# Exploring nanobody mutations against an antibiotic biosynthesis monooxygenase

The target is a bacterial antibiotic biosynthesis monooxygenase.

Target sequence: MAGKVYVLASFKPADGKKDEVEAVLRGMCAPTRNEPGNEIYDLHAKTAGSDDGDSFHLFERYVDAAALDAHRETDHYKNYRATIMDLLAEPIHVVVMEGVDVAG

Starting nanobody, numbered sequentially along the chain: DVQLVESGGGLVQAGGSLRLSCAASGFTISDYEMYWGRQAPGKGREWVSDINPKNGRTYYASSVKGRFTISRDNAKNTLYLQMNNLKPEDTALYYCVKDNFEGGRDWLVWGQGTQVTVSS

Backbone model:
């Protein structure tokens, strides 16, 4: 029986590209939250005082694996990927997860 | 090693057609999501069309739907883009892209691209 699917994605902007990366990621928020199968799509920025460099982090939740597949088939997902990859210092770090003990 | 070599671009009048090819080596194209992207002068890269490796479904940006057709020949390890009813706004460097996911890392590999120029 398929359960909810969680995703953590981390983005490290290339030098001088922080604002552009944020703009691309902000542009994903409303369209993704409008997808029938998306439950959470929260964008976070690493705070000052951490280790070196800027980073952004998405926490995502989908009703099931099919909903995550549907997200990856949307026009907004495909455009974001085509746009963002030149702006990053390294590959996107992606962790796909299932719930173990989740409040709510 | 992974290589993507695009060809088939050129200068064409509006309303014309072109067929782009992307010869892939170092991997089997049917195992990966492959797509065409483009970059117009002074603009960022945009997605044009892709083909799902598992079920063969094709997807198109709204700006090209009905005019462009993506396909692949798995025996030749080659991806194609048939472009019909070309418009000046289709002028761009067209490149094929391999999606990569390994060890929790997600990145793209691009070819060098083939220029398409559409004149009125």
């Amino acid at each position: 029986m398929a359960g909810k699917v969680y995703v953590l994605a981390s983005f490290k902007p290339a030098d001088g590209k922080k604002d552009e990366v944020e703009a691309v990621l902000r542009g994903m928020c409303a369209p993704t939250r409008n997808e029938p199968g998306n439950e959470i799509y929260d964008l976070h920025a690493k705070t000052a005082g951490s280790d070196d460099g800027d980073s952004f982090h998405l926490f995502e939740r989908y009703v099931d694996a099919a909903a995550l597949d549907a997200h990856r088939e949307t026009d907004h997902y495909k455009n974001y990927r085509a746009t963002i990859m030149d702006l990053l210092a390294e590959p996107i770090h992606v962790v796909v997860m299932e719930g173990v003990d989740v409040a709510g | 090693d992974v290589q993507l070599v695009e060809s088939g671009g050129g200068l064409v009048q509006a309303g014309g057609s072109l067929r782009l090819s992307c010869a892939a080596s170092g991997f089997t194209i049917s195992d990966y999501e492959m797509y065409w992207g483009r970059q117009a002068p002074g603009k960022g890269r945009e997605w044009v069309s892709d083909i799902n490796p598992k079920n063969g479904r094709t997807y198109y940006a709204s700006s090209v739907k009905g005019r462009f057709t993506i396909s692949r020949d798995n025996a030749k390890n080659t991806l194609y883009l048939q472009m019909n009813n070309l418009k000046p706004e289709d002028t761009a460097l067209y490149y094929c892209v391999k999606d990569n996911f390994e060890g929790g890392r997600d990145w793209l590999v691009w070819g060098q691209g083939t220029q398409v120029t559409v004149s009125s």

Nothing here is measured: all structures and binding effects are computational predictions.

## p.Asp106Ile

Problem: The binder's Asp106, in the CDR3 loop, forms a salt bridge with target Arg81 and a backbone hydrogen bond with target Ile92. What happens when isoleucine removes the charge?

Solution: The predicted effect is positive, and this variant becomes the best design so far. Ile106 keeps the backbone bond and packs against target Arg81, Met85 and Val94. Covering this largely nonpolar patch probably outweighs the lost salt bridge.

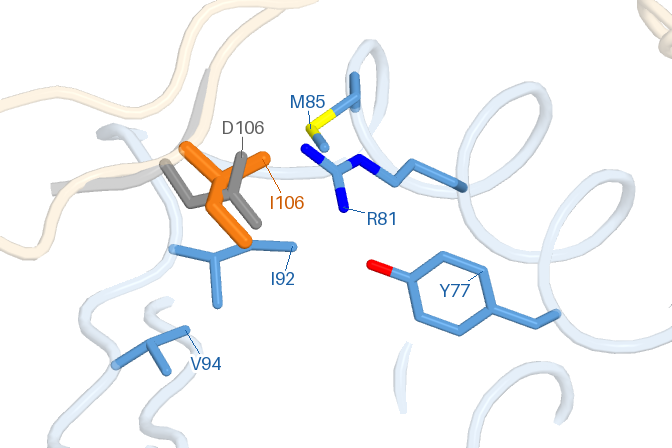
The p.Asp106Ile site, with the old side chain in gray, the new one in orange and target Tyr77, Arg81, Met85, Ile92 and Val94 in blue. Only one of the repeated predictions is pictured each time, with dashes for its possible hydrogen bonds; the text counts only contacts that most of the models share.

## p.Glu102Thr

Problem: Glu102, also in CDR3, has no lasting contact with the target. Does a smaller, uncharged threonine make a difference?

Solution: It does, with a negative predicted effect. Thr102 makes no lasting contact either, while binder Tyr59 stops packing against target Glu73. The contacts offer no clear link between these changes.

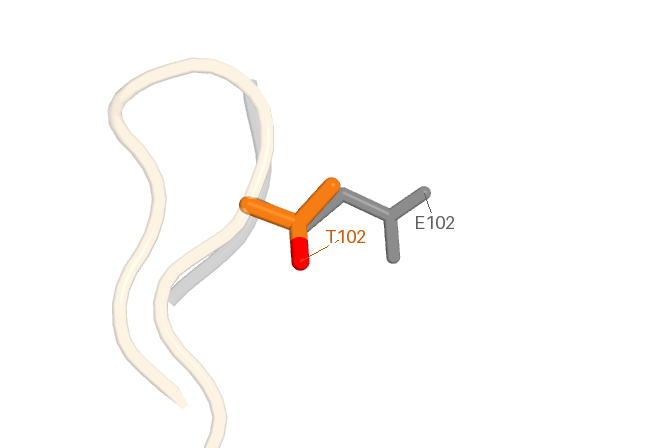
The p.Glu102Thr site, with no target residue near enough to show.

## p.Asp50Glu

Problem: Asp50 in CDR2 rests against target Lys78 and forms a salt bridge with it. Can glutamate, one carbon longer, do the same job?

Solution: The predicted effect is strongly negative. The variant cannot be placed reliably on the target, so its contacts are unknown. Since the charge is unchanged, the extra length is the likely problem.

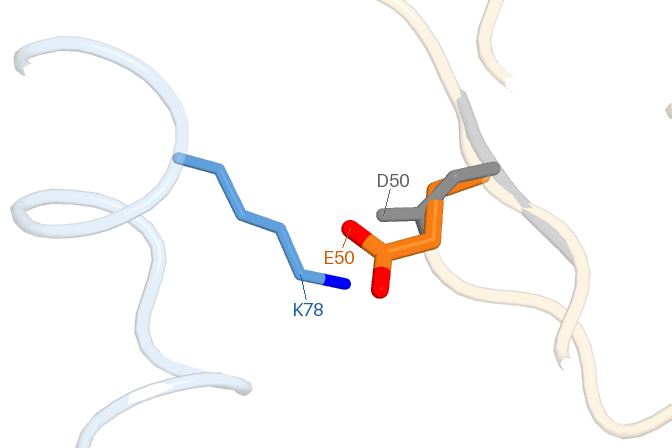
The p.Asp50Glu variant overlaid on the earlier design's pose, beside target Lys78.

## p.Arg105Leu

Problem: Arg105 in CDR3 lies against target Pro91 and His93. How does nonpolar leucine fare there?

Solution: The predicted effect is neutral, and arginine stays. Leucine touches the same two residues, suggesting that this position contributes more through packing than through charge.

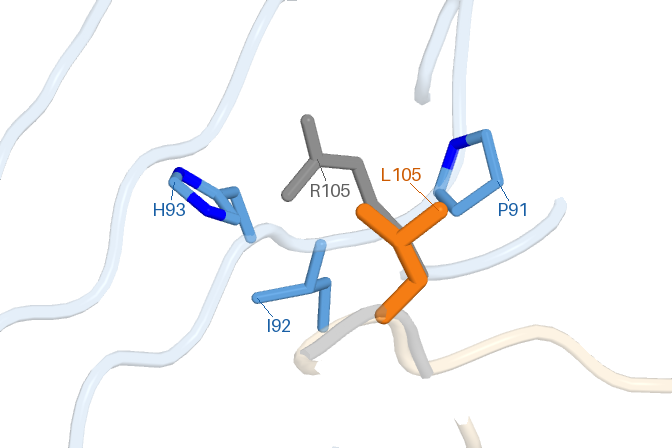
The p.Arg105Leu site with target Pro91, Ile92 and His93.

## p.Tyr59Leu

Problem: Tyr59 in CDR2 both packs against target Glu73 and hydrogen-bonds to it. What does a change to leucine bring?

Solution: This mutation has a strongly negative predicted effect. Leu59 still touches Glu73, but its side chain cannot form a hydrogen bond. Leaving the carboxylate without that polar partner may be costly, as may losing the aromatic ring.

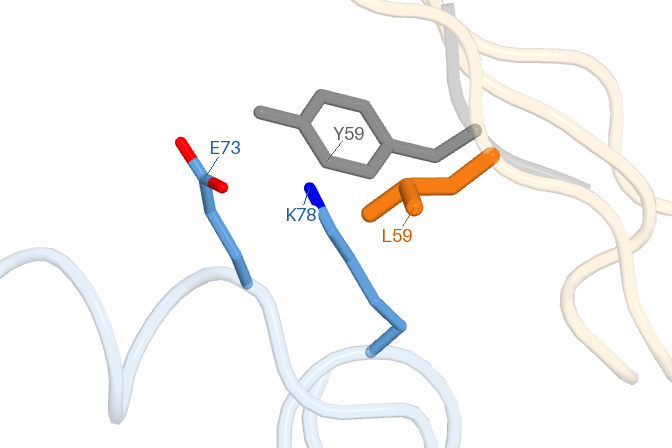
A view of p.Tyr59Leu beside target Glu73 and Lys78.

## p.Glu33Arg

Problem: Glu33 in CDR1 only grazes target Lys78. What follows from reversing its charge?

Solution: The predicted effect is positive, so Arg33 joins Ile106 in the best design so far. Arg33 forms a salt bridge with target Glu73, which also gains a hydrogen bond from binder Asn52 and loses the one from Tyr59.

Like charges now sit close together in two places: binder Arg33 near target Lys78, and binder Asp50 near target Glu73. The new interactions with Glu73 appear to outweigh those costs.

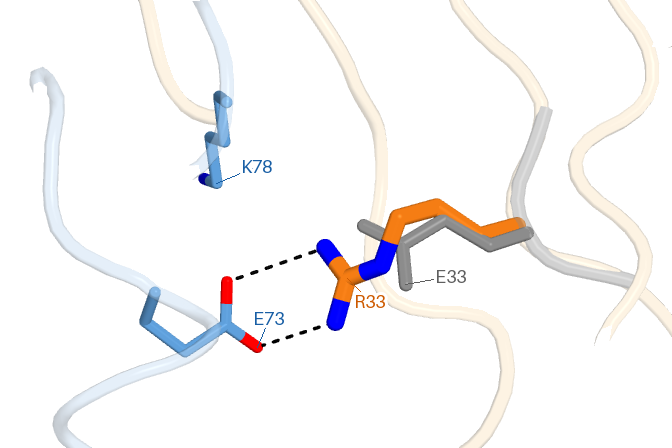
Target Glu73 and Lys78 at the p.Glu33Arg site.

## p.Ile106Gly

Problem: Binder Ile106 now packs against target Arg81, Met85, Ile92 and Val94, and its backbone bonds to Ile92. What if its side chain is removed?

Solution: A large negative effect is predicted. Gly106 merely brushes Arg81 and Met85, the backbone bond disappears, and binder Arg105 loses contact with target Pro91. Isoleucine probably both covers the patch and steadies the loop, which flexible glycine is poorly suited to do.

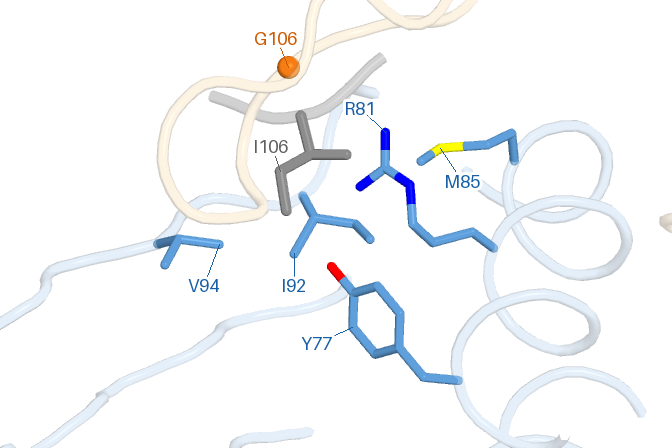
The p.Ile106Gly site among target Tyr77, Arg81, Met85, Ile92 and Val94.

## p.Asn100Trp

Problem: Asn100 in CDR3 makes only glancing contact with target Arg81. How does a much larger tryptophan affect the design?

Solution: Its predicted effect is neutral, and it is not kept. Trp100 finds no stable contact. Binder Arg105 gains a salt bridge with target Glu90 and a hydrogen bond to the Pro91 backbone, while binder Phe101 and Ile106 lose their packing against target Arg72 and Met85, respectively. These changes may roughly cancel.

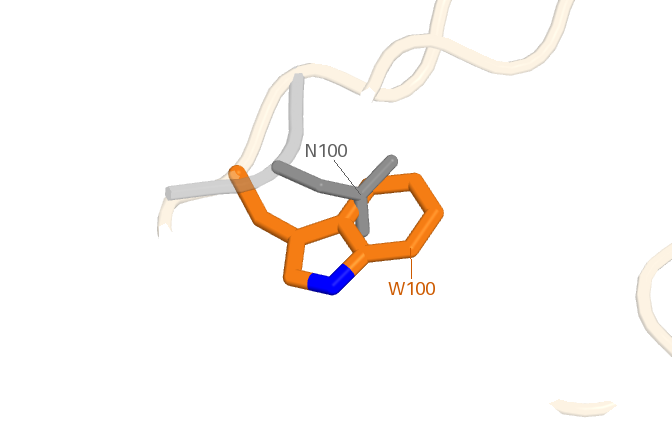
A view of p.Asn100Trp, with no target residue within drawing range.

## p.Arg105Leu with Arg33 present

Problem: In the best design so far, binder Arg105 packs against target Pro91 and His93 and also hydrogen-bonds to His93. How does leucine compare in this setting?

Solution: Again the predicted effect is neutral, so arginine remains. Leucine preserves the packing without the hydrogen bond, which suggests that the bond adds little.

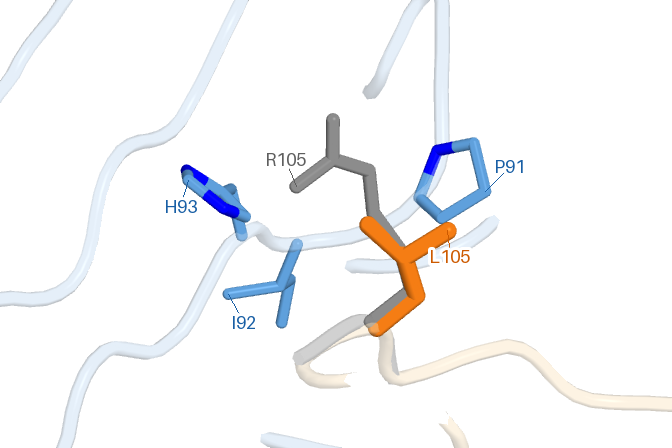
Target Pro91, Ile92 and His93 around p.Arg105Leu.

## p.Gly104Trp

Problem: Gly104 in CDR3 pairs with target Val94 through a backbone hydrogen bond. What does adding a large aromatic side chain do?

Solution: The predicted effect is negative. Trp104 keeps the bond and rests against target His93, but binder Phe101 loses its packing with Val94, and binder Ile106 its packing with Met85 and Ile92. The new contact seems to come at the expense of more useful ones nearby.

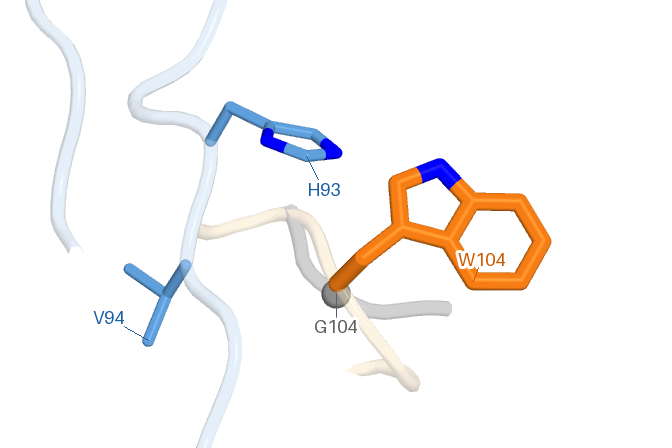
The p.Gly104Trp site with target His93 and Val94.

## p.Gly104Ala

Problem: Alanine adds just a methyl group to binder Gly104, whose only contact is the backbone bond with target Val94. Does so small an addition behave differently?

Solution: No, its predicted effect is also negative. Ala104 keeps the bond and touches target His93, and the same Phe101 and Ile106 contacts vanish. Bulk alone is therefore an unlikely explanation. Leaning on His93 may change how the loop sits.

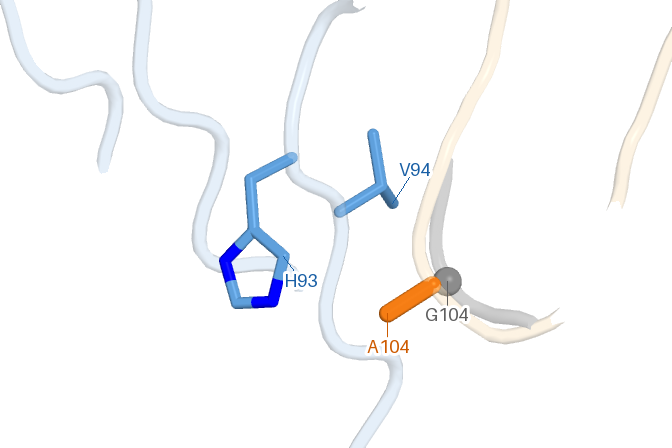
A view of p.Gly104Ala next to target His93 and Val94.

## p.Asp50Tyr

Problem: Binder Asp50 packs and pairs with target Lys78, but now also lies near the like-charged target Glu73. Is uncharged tyrosine a good trade?

Solution: The effect is predicted to be strongly negative, and no reliable binding arrangement emerges. Tyrosine would remove the repulsion, but it cannot form the salt bridge and is probably too large for the site.

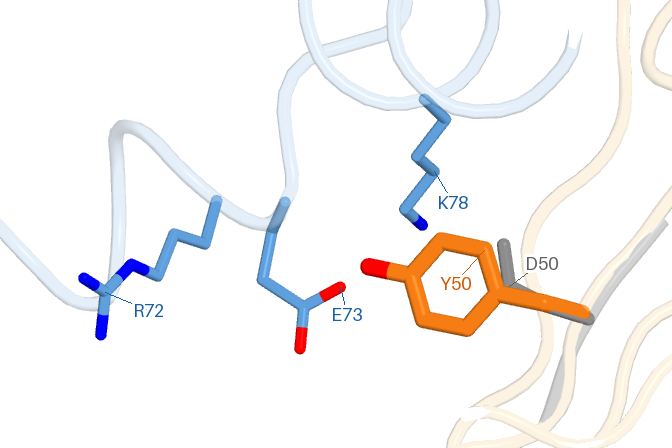
The p.Asp50Tyr variant superimposed on the earlier design's pose, with target Arg72, Glu73 and Lys78.

## p.Gly104Asn

Problem: Binder Gly104 still holds its backbone bond with target Val94. What happens with polar asparagine here?

Solution: The predicted effect is neutral, and glycine stays. Asn104 keeps the bond without packing against target His93. Binder Phe101 loses contact with target Arg72, but the packing lost with alanine and tryptophan survives. Asparagine tolerates some backbone shapes typical of glycine, which may explain the difference.

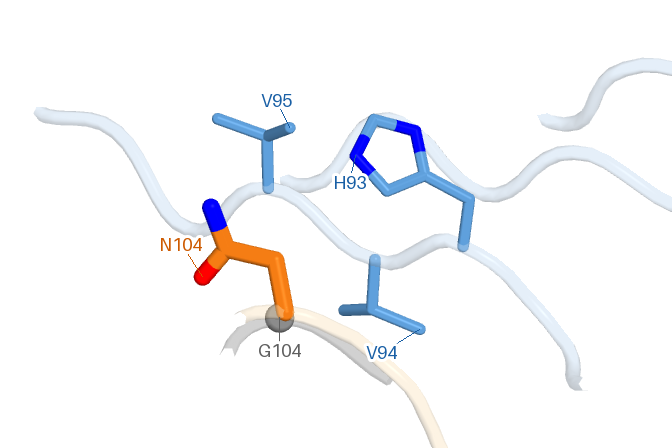
Target His93, Val94 and Val95 beside p.Gly104Asn.

## p.Phe101Tyr

Problem: The ring of Phe101 in CDR3 sits against target Arg72 and Val94. Does adding a hydroxyl group matter?

Solution: With a neutral predicted effect, this mutation is left behind. Tyr101 touches Arg72 but no longer Val94. That loss may be tolerable because binder Ile106 also covers Val94.

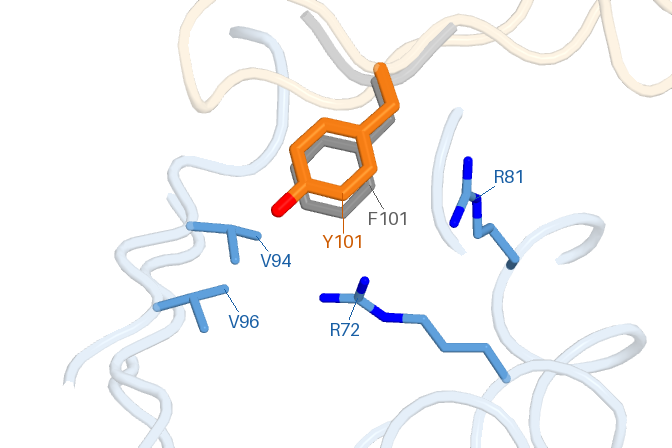
The p.Phe101Tyr site with target Arg72, Arg81, Val94 and Val96.

## p.Arg33Tyr

Problem: Binder Arg33 forms a salt bridge with target Glu73 while sitting near the positive target Lys78. How does a polar but uncharged tyrosine compare?

Solution: The predicted effect is strongly negative. Tyr33 hydrogen-bonds to Glu73, binder Tyr59 regains its own bond there, and binder Asp50 is no longer close to that acid. Binder Phe101 loses contact with target Arg72. Neutral hydrogen bonds apparently cannot replace the charge pair.

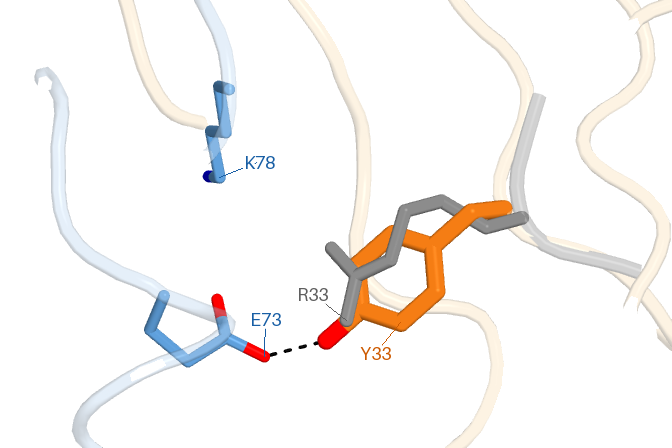
A view of p.Arg33Tyr with target Glu73 and Lys78.

## p.Arg33Ser

Problem: Serine is far shorter than binder Arg33, which reaches target Glu73 and passes close to target Lys78. What does a small, uncharged side chain do here?

Solution: It too has a large negative predicted effect. Ser33 makes no persistent target contact. The like-charge encounter between binder Asp50 and Glu73 disappears, but the lost salt bridge seems to matter much more.

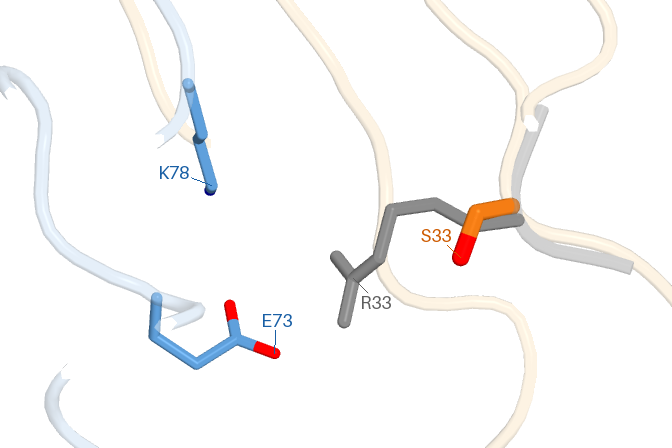
Target Glu73 and Lys78 near p.Arg33Ser.

## p.Asp50Glu with Arg33 present

Problem: Binder Asp50 still packs and pairs with target Lys78, now with target Glu73 nearby. Does glutamate fare differently in these surroundings?

Solution: Once more, the predicted effect is strongly negative. This time Glu50 keeps the same contacts as aspartate, salt bridge included, and binder Tyr59 regains its hydrogen bond to Glu73. The contacts do not explain the result, though the longer side chain might fit only with strain.

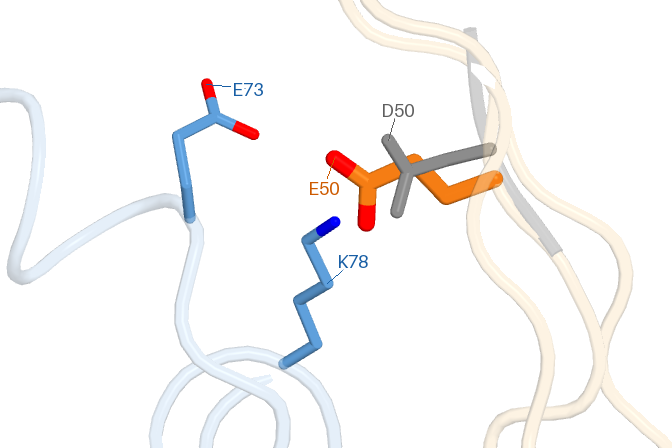
The p.Asp50Glu site with target Glu73 and Lys78.

## p.Trp107Phe

Problem: Trp107 in CDR3 rests on target Pro91. Can a smaller aromatic ring serve there?

Solution: The swap has a negative predicted effect, so tryptophan stays. Phe107 still touches Pro91, leaving no lost contact to blame. Proline packs well against aromatic faces, and the broader face of tryptophan may suit it better.

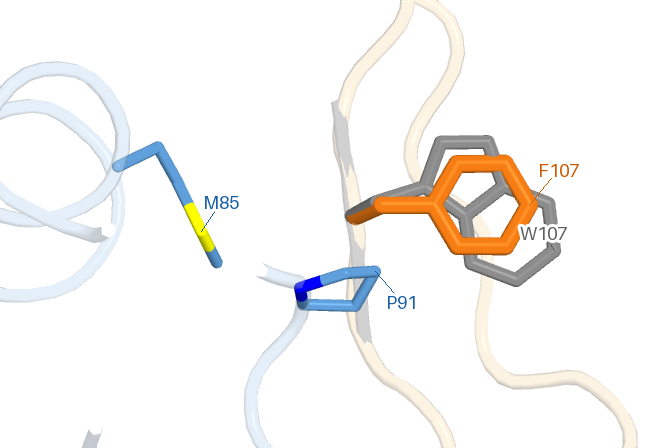
A view of p.Trp107Phe beside target Met85 and Pro91.

## p.Tyr35Trp

Problem: Tyr35 in CDR1 packs against target Ala82. What happens when tryptophan enlarges the ring system?

Solution: The predicted effect is positive, and the mutation is kept. Trp35 reaches target Arg81 as well as Ala82, and binder Leu108 also picks up contact with Arg81. Binder Arg45 loses a backbone hydrogen bond with target Thr83, and binder Ile106 its packing with target Met85. Fuller packing around Arg81 probably more than compensates.

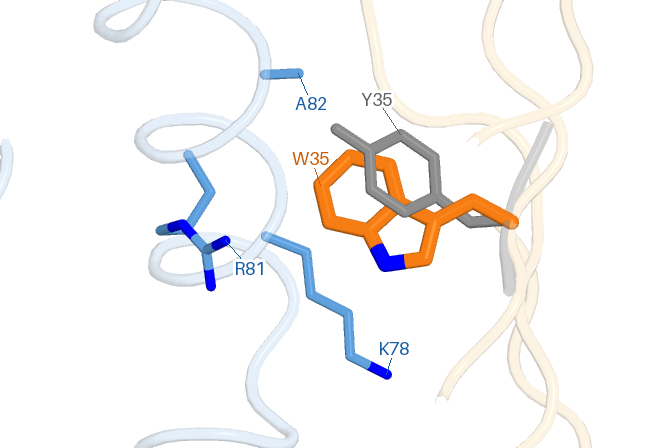
The p.Tyr35Trp site with target Lys78, Arg81 and Ala82.

## p.Glu33Arg + p.Tyr35Trp + p.Asp106Ile

The best design overall carries these three mutations, each of which improves the prediction when it is added. Relative to the starting nanobody, their combined predicted effect is strongly positive, and the interface is modelled with confidence.

Final sequence: DVQLVESGGGLVQAGGSLRLSCAASGFTISDYRMWWGRQAPGKGREWVSDINPKNGRTYYASSVKGRFTISRDNAKNTLYLQMNNLKPEDTALYYCVKDNFEGGRIWLVWGQGTQVTVSS

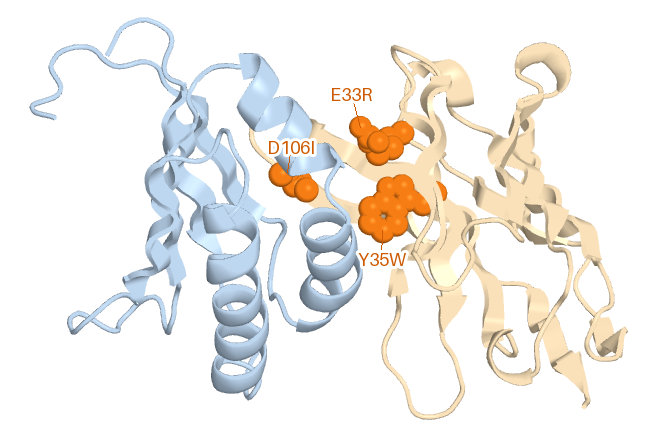
The whole final complex, with the target in pale blue, the binder in pale orange and the side chains of p.Glu33Arg + p.Tyr35Trp + p.Asp106Ile as orange spheres.

## What this target wants from a binder

Along the target's helical surface, the predictions favor well-placed opposite charges: binder Arg33 for target Glu73, and the short binder Asp50 for target Lys78. Binder Asn52 and Tyr59 add contacts with Glu73. Binder Asp99 and Arg45 pair with target Arg81 and Asp86, respectively, and binder Trp47 packs against target Asp75 and Lys78, though no variant tests these three positions.

Around target Arg81, Ala82, Met85 and Val94, the predictions favor hydrophobic packing, supplied by binder Trp35 and Ile106 alongside Phe101 and Leu108. CDR3 also lies along a target strand, with the backbones of Gly104 and Ile106 bonded to target Val94 and Ile92, while the broad ring of Trp107 covers target Pro91. There is some freedom in this loop: Trp100, Tyr101, Asn104 and Leu105 are each tolerated individually.

In the binder, the predictions argue most strongly against removing the positive charge at position 33, enlarging Asp50, replacing Tyr59 with leucine or stripping the side chain from position 106. They also disfavor threonine at 102, alanine or tryptophan at 104, and a smaller ring at 107.